Student: The target is a bacterial protein containing a muconolactone isomerase domain, possibly only one domain of a longer chain. The binder is an 82-residue miniprotein built from three helices.
Target sequence: MILLGISKYPMQSAKEVAKRVMEIPRLPDNIKGKGNYAYTTKEGSVGLVIYEFDSSKADEAIEQINGAYWRFYDVPGLSYELIHCSKARDAAKRFLELS
Starting binder: SEEEEEEFERRAERIIRRAEEIIEEARESEDLRPLADELRFRLDGLENALAVLLSTGGDKGELRRFAAALEALEDEAEEIFS

A model of the two together, with the target as the first chain:
């Protein structure tokens, strides 16, 4: 199961985000970090993290990932969302089964 | 302060390069690959933070804390082979 973590924050908050990233604990053994990216838009900075975990333990993993994002709750202007993703091949298979 | 920032940047780059070398060597082992991938993920996070600190200018305390975080990660990587 793939979870996409997207955080968005104004440039005025970027330094505080960087400081808090240095304090993030290691991911639990049941969660694999598959990607960790950052980029800038005209509206601010974006952090993009890709997580993978066993779907049989998804509730636990999502709770743990959401808890990690909660470490940023008071960063001015920061918002985040967690998006469940399927691999394109798996999404295509489900579509074909429905048609 | 520019001289301090340049020295910090060079030190950070050396530590990152060393950690990347260890991580890449560990990835060649099937047994060590999961640990190497986890370290790569954490290193990517610190590299993103480094880019911000260099672009916004960190004070001496912030740079020191970042260097310590990098060194801790590099030390953890070195322990793979001990």
């Amino acid at each position: 199961m793939i979870l996409l973590g997207i955080s968005k924050y104004p440039m005025q908050s970027a330094k505080e985000v960087a400081k808090r990233v240095m304090e993030i604990p290691r991911l639990p053994d049941n969660i694999k970090g598959k990607g960790n990216y950052a980029y800038t838009t005209k509206e601010g900075s974006v952090g993009l993290v890709i997580y993978e975990f066993d779907s049989s333990k998804a509730d636990e993993a999502i709770e743990q990932i959401n808890g990690a994002y909660w470490r940023f709750y008071d960063v001015p202007g920061l918002s985040y969302e967690l998006i469940h993703c399927s691999k394109a091949r798996d999404a295509a298979k489900r579509f074909l089964e429905l048609s | 302060s520019e001289e301090e920032e340049e020295e910090f940047e060079r030190r950070a780059e050396r530590i990152i390069r060393r950690a990347e070398e260890i991580i890449e060597e560990a990835r060649e082992s099937e047994d060590l690959r999961p640990l190497a991938d986890e370290l790569r993920f954490r290193l990517d996070g610190l590299e993103n933070a480094l880019a911000v600190l260099l672009s916004t200018g960190g004070d001496k305390g912030e740079l020191r804390r970042f260097a310590a975080a990098l060194e801790a990660l590099e030390d953890e990587a070195e322990e793979i082979f001990s």
Where on the target does the binder sit?

Tutor: It sits against a helix running from Ala14 to Glu23, the loop after it with Arg26 and Leu27, and strand residues around Gly33 to Ala38 and Val49. This surface mixes greasy patches with positive charges from Lys15, Lys19 and Arg26. The binder's helices 2 and 3 face it. Structures and outcomes alike are computed, resting on how a model scores the interface, and nothing here is measured.

Student: The first mutation is G45L. Gly45, on the binder's helix 2, lightly touches the target's Val21 and Asn36. What does leucine do there?

Tutor: It underperforms the starting design in silico, so the start remains the reference. The model finds no placement it trusts, so Leu45's contacts can't be read. A bulky, greasy side chain may simply suit this spot beside polar Asn36 poorly.

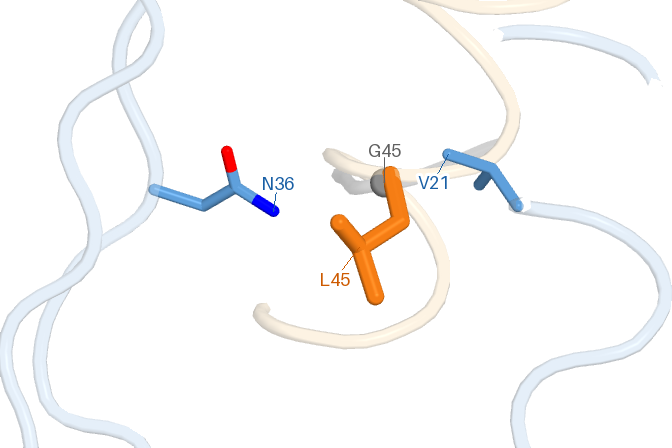
Close-up of G45L, with the old side chain in gray, the new one in orange and the target's Val21 and Asn36 in blue. In every panel, a dashed line is a polar contact in that particular model; the discussion ignores those that don't recur across predictions.

Student: Next is K60R, on helix 3. Lys60 has no steady contact with the target. Does arginine change anything?

Tutor: The prediction puts it level with the reference, which stays as it is. Arg60 finds no steady contact either. The positive charge is kept, and it sits away from the interface, which probably explains the even result.

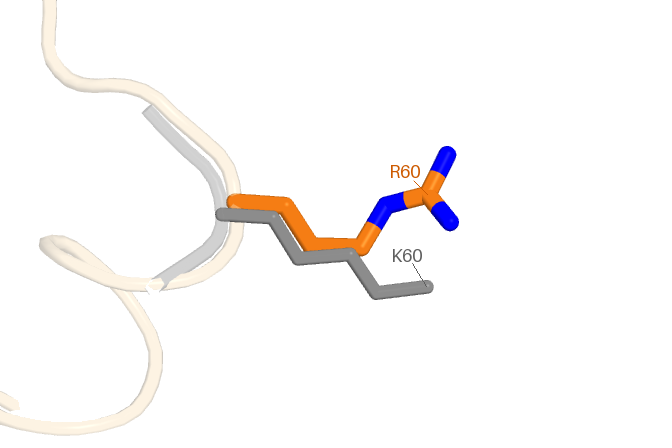
Close-up of K60R, where no target residue is close enough to be drawn.

Student: Then E24A, on helix 1. Glu24 also lacks a steady target contact. What happens when its charge is removed?

Tutor: The predicted effect is neutral, and the reference is unchanged. Ala24 touches nothing on the target, just like Glu24, so there is likely little binding to gain or lose here.

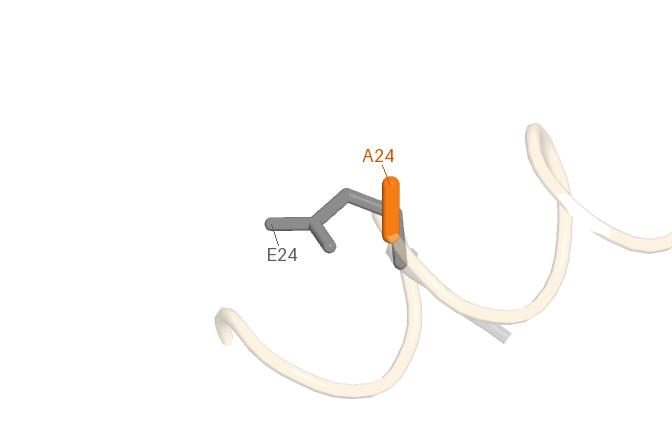
Close-up of E24A, where no target residue is close enough to be drawn.

Student: The next round makes two mutations together, L50K and G58A. Leu50, on helix 2, has no steady target contact, while Gly58, in the loop between helices 2 and 3, lightly touches the target's Lys15. How does the pair fare?

Tutor: It is a better predicted binder, and both mutations enter the reference. Yet the contacts hardly move: Lys50 still has none that is steady, and Ala58 still only grazes Lys15. The contacts don't explain the gain, and the round can't say which mutation brings it.

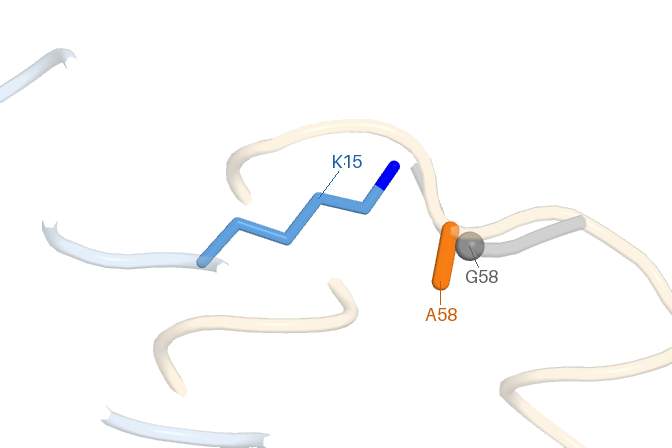
Close-up of G58A, with the target's Lys15.

Student: Now F66M, on helix 3. Phe66 packs against the target's Met22. Can methionine take over from an aromatic ring?

Tutor: It comes out ahead in the prediction, so Met66 joins the reference. The new side chain packs against the same Met22. One possible reason is that methionine stays greasy but is slimmer and more flexible than phenylalanine, so it may settle more easily against another methionine.

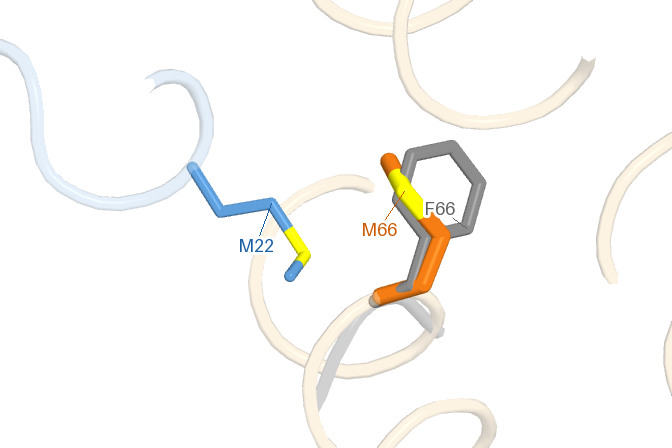
Close-up of F66M, with the target's Met22.

Student: Next, F41N on helix 2. Phe41 packs against the target's Leu27, Gly33, Gly35, Asn36 and Val49, and its backbone hydrogen-bonds to Asn36. What follows from a small polar side chain?

Tutor: The predicted effect is strongly negative, and Phe41 stays. Asn41 keeps the backbone bond to Asn36, and its side chain adds hydrogen bonds to the backbone of Gly35 and Asn36, but of the packing only Gly33 remains. Nearby, the binder's Asn48 loses its contacts with Asn36 and Ala38. The likely reason is that the new polar bonds don't make up for the lost greasy surface.

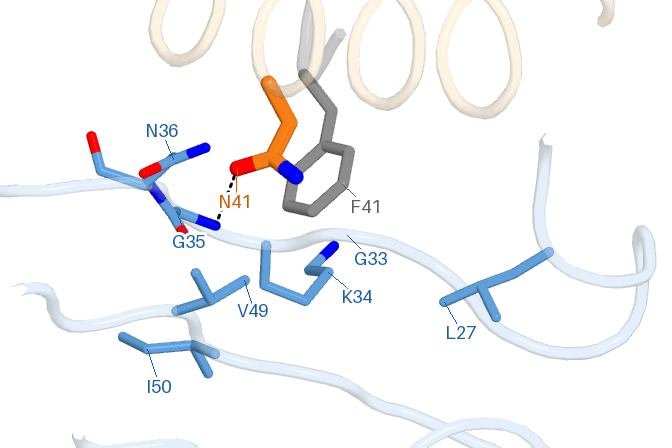
Close-up of F41N, with the target's Leu27, Gly33, Lys34, Gly35, Asn36, Val49 and Ile50.

Student: A69I is on helix 3, where Ala69 packs against the target's Met22. What does a larger greasy side chain do?

Tutor: It outperforms the reference in silico and is carried forward. Ile69 still packs against Met22, probably offering it more greasy surface than alanine can. There is a change next door too: the binder's Arg65, until now near the like-charged Lys19, forms a salt bridge with the target's Glu23. Small packing contacts from Ala49 and Glu62 are lost.

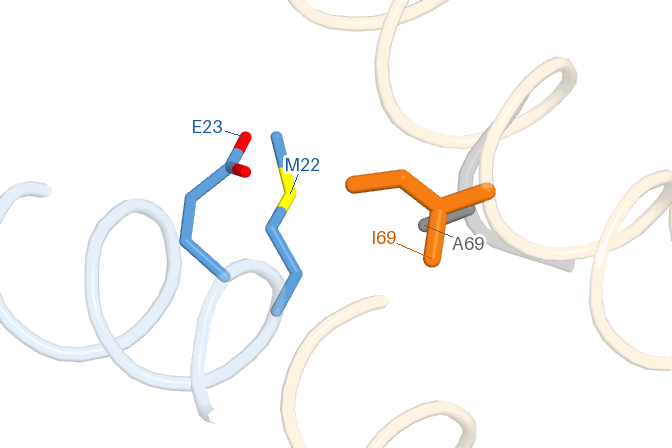
Close-up of A69I, with the target's Met22 and Glu23.

Student: Position 45 returns with G45Q. Gly45 still lightly touches the target's Val21 and Asn36. Does a long polar side chain behave differently from leucine?

Tutor: It does: the prediction shows no real difference from the reference, which keeps Gly45. Gln45 makes the same light touches. Around it, the binder's Arg42 gains side-chain hydrogen bonds to the backbone of Val21 and Met22, while Phe41 loses its backbone bond to Asn36, and Leu46 and Asn48 lose packing. These gains and losses may roughly cancel.

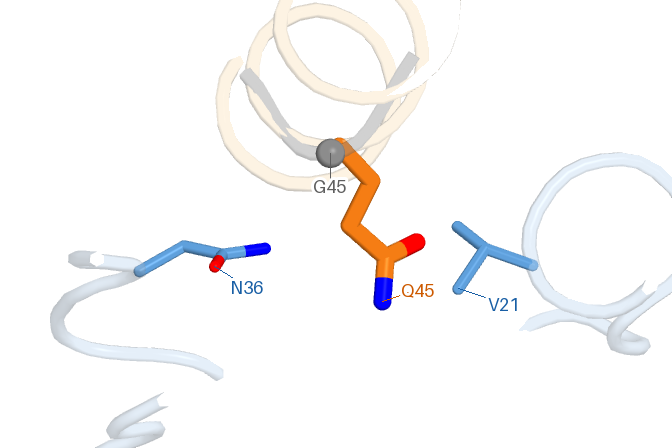
Close-up of G45Q, with the target's Val21 and Asn36.

Student: E20Q is on helix 1, and Glu20 has no steady target contact. Does neutralizing it matter?

Tutor: Not noticeably: it is predicted to bind about as well as the reference, which doesn't change. Gln20 has no steady contact either, so the lost charge probably lies too far from the target to count.

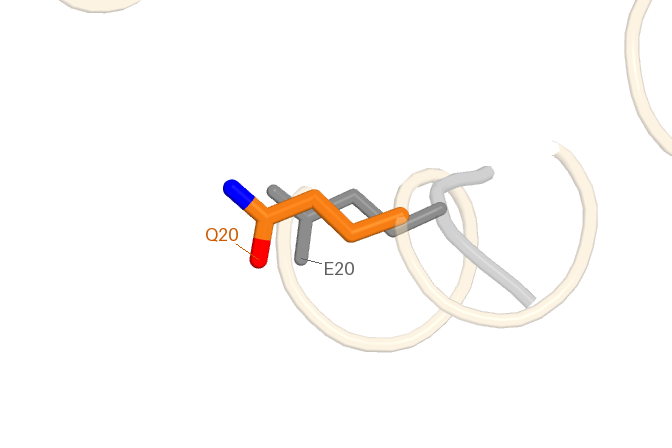
Close-up of E20Q, where no target residue is close enough to be drawn.

Student: Another double follows, G57N with A68R. Gly57, in the loop, lightly touches the target's Lys15, and Ala68, on helix 3, has no steady contact. What do they do together?

Tutor: Together they come out even in the prediction, and neither is adopted. Asn57 still only grazes Lys15, and Arg68 reaches nothing steadily. Unchanged contacts fit an unchanged result, though a small gain from one could be hiding a small loss from the other.

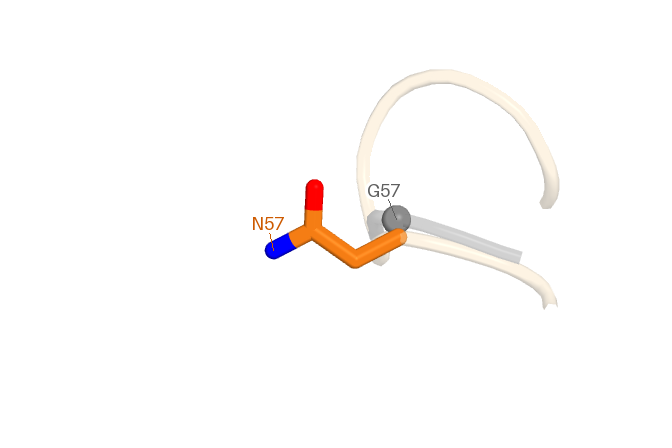
Close-up of G57N, where no target residue is close enough to be drawn.

Student: Next come A19I and R65L together. Ala19, on helix 1, has no steady target contact. Arg65, on helix 3, packs against the target's Met22 and forms the salt bridge with Glu23. What is the result?

Tutor: The pair is a poorer predicted binder, so the reference keeps Ala19 and Arg65. Ile19 touches nothing steadily. Leu65 still packs against Met22 but can't pair with Glu23, and the binder's Asn48 loses its packing on Ala38, while Leu53 gains some on Met22. The missing salt bridge is a natural suspect, but two mutations made at once can't be separated.

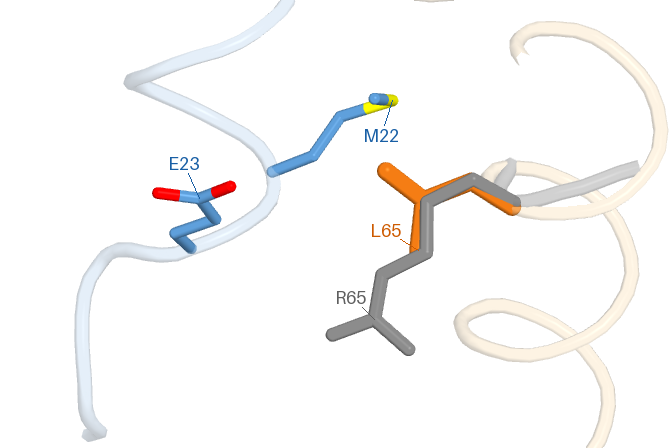
Close-up of R65L, with the target's Met22 and Glu23.

Student: Then comes R65L alone, with Arg65 again packing on the target's Met22 and pairing with Glu23. What does it show?

Tutor: On its own it still falls behind the reference in the prediction, and Arg65 stays. Leu65 keeps Met22 and loses Glu23, and Asn48 again loses Ala38. So R65L is enough to cause a predicted loss, probably because an uncharged side chain can't answer Glu23. Whether A19I adds any harm remains open.

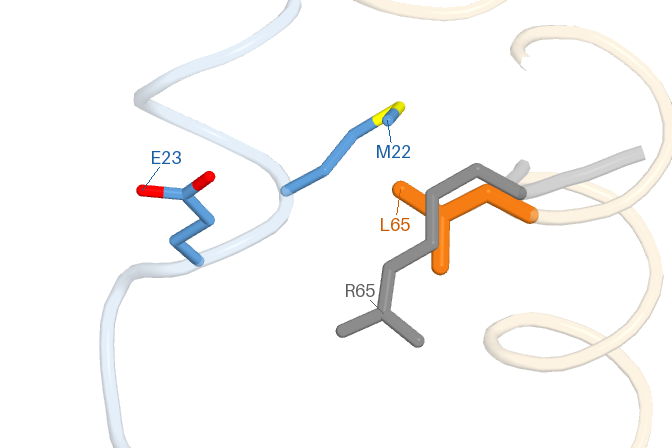
Close-up of R65L made alone, with the target's Met22 and Glu23.

Student: G45N tries a shorter polar side chain where Gly45 lightly touches the target's Val21 and Asn36. Does it act like glutamine?

Tutor: No, the predicted effect is negative, and Gly45 stays. Asn45 actually gains contacts, packing against Val21 and hydrogen-bonding to Asn36. Phe41 loses its backbone bond to Asn36 and Asn48 its packing on Ala38, but both losses also accompany G45Q, which comes out even. The contacts therefore don't explain the drop.

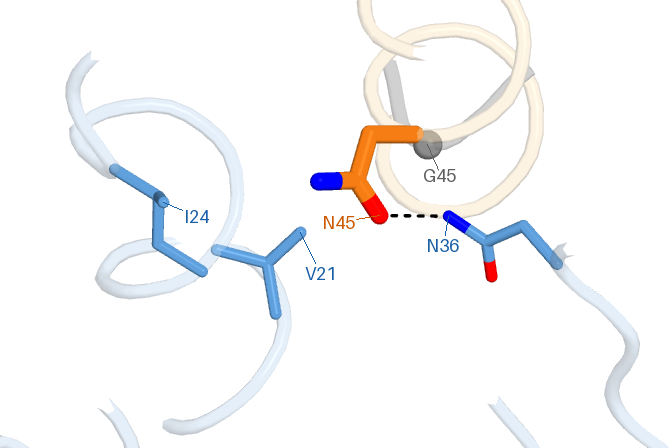
Close-up of G45N, with the target's Val21, Ile24 and Asn36.

Student: A49F is on helix 2, where Ala49 packs against the target's Ala18. What does a large aromatic ring do there?

Tutor: It underperforms the reference in silico, and Ala49 is kept. Yet Phe49 touches more of the target: Val17, Ala18 and Val21. Leu53 and Arg65 also gain contacts with Met22, while Leu46 loses its own. More contact isn't a better prediction here, perhaps because the ring is too bulky for a place that alanine fills.

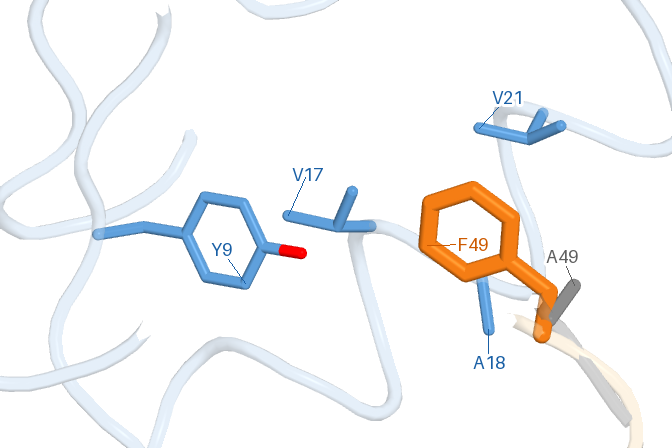
Close-up of A49F, with the target's Tyr9, Val17, Ala18 and Val21.

Student: A58V is in the loop, where Ala58 grazes the target's Lys15. What does a slightly larger side chain do?

Tutor: It comes out far behind in the prediction, so Ala58 stays. Val58 grazes Lys15 just as before, and Ala49 even gains packing on Val21, so the contacts don't account for the fall. The extra bulk may disturb the loop itself, but that is a guess.

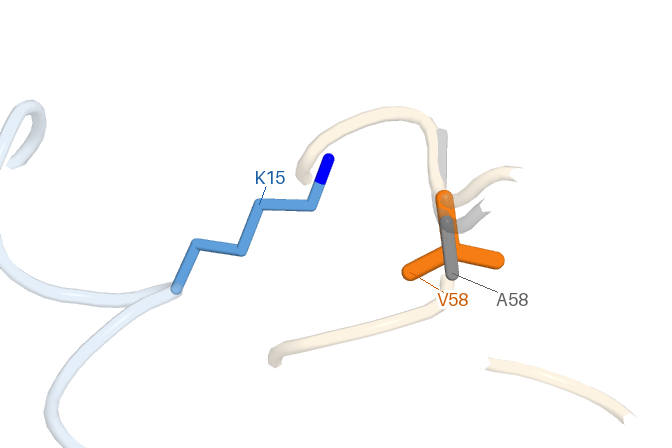
Close-up of A58V, with the target's Lys15.

Student: E62D is on helix 3. Glu62 forms salt bridges with the target's Lys15 and Lys19 and packs against Lys19. Is the shorter acid enough?

Tutor: It is predicted to be on a par with the reference, which keeps Glu62. Asp62 holds the salt bridge and packing with Lys19 but loses the bridge to Lys15, and Ala49 gains packing on Val21. Keeping the negative charge is probably what matters most.

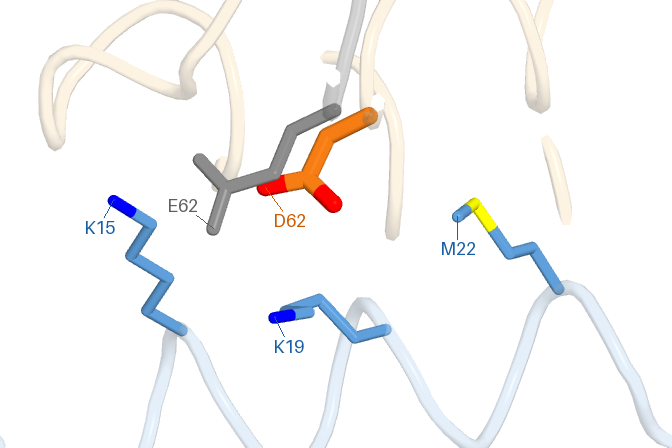
Close-up of E62D, with the target's Lys15, Lys19 and Met22.

Student: Which design is the reference at the end, and how does it compare with the start?

Tutor: It carries L50K, G58A, F66M and A69I, and is a far better predicted binder than the starting design.
Final binder: SEEEEEEFERRAERIIRRAEEIIEEARESEDLRPLADELRFRLDGLENAKAVLLSTGADKGELRRMAAILEALEDEAEEIFS

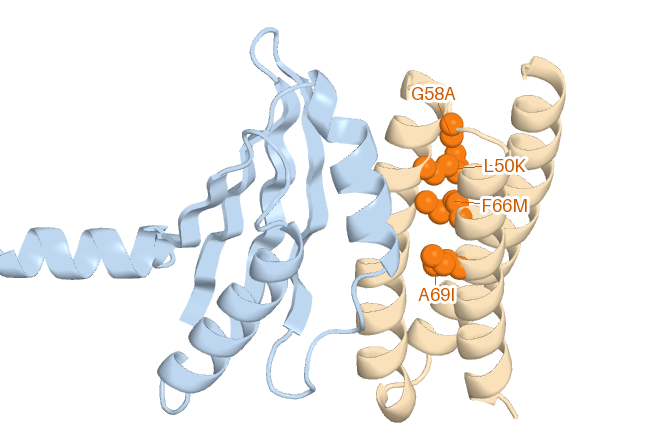
The whole final complex, with the target in pale blue, the binder in pale orange and the side chains that differ from the start as orange spheres.

Student: What does this target want from a binder?

Tutor: The predictions favor a large greasy side chain at position 41, where Phe41 covers Leu27, Gly35 and Val49, and a small polar one is costly. Around Met22 they favor flexible Met66 over phenylalanine and bulkier Ile69 over alanine. Charges should answer the target's own: Arg65 faces Glu23, and an acid at 62 faces Lys19, with glutamate also reaching Lys15.

Bulk needs care. Position 49 favors alanine over phenylalanine beside Ala18. At 45, glycine and glutamine are predicted equal, while leucine and asparagine fall behind, so no simple rule about size or polarity holds. At 58, alanine is favored over valine, but its advantage over glycine is unproven, because G58A arrives together with L50K.

Leu46, Asn48 and Val52 also touch the target, but no round mutates them, so their best side chains remain open. Positions 20, 24 and 60, away from the interface, tolerate the changes tried, so they offer little predicted gain.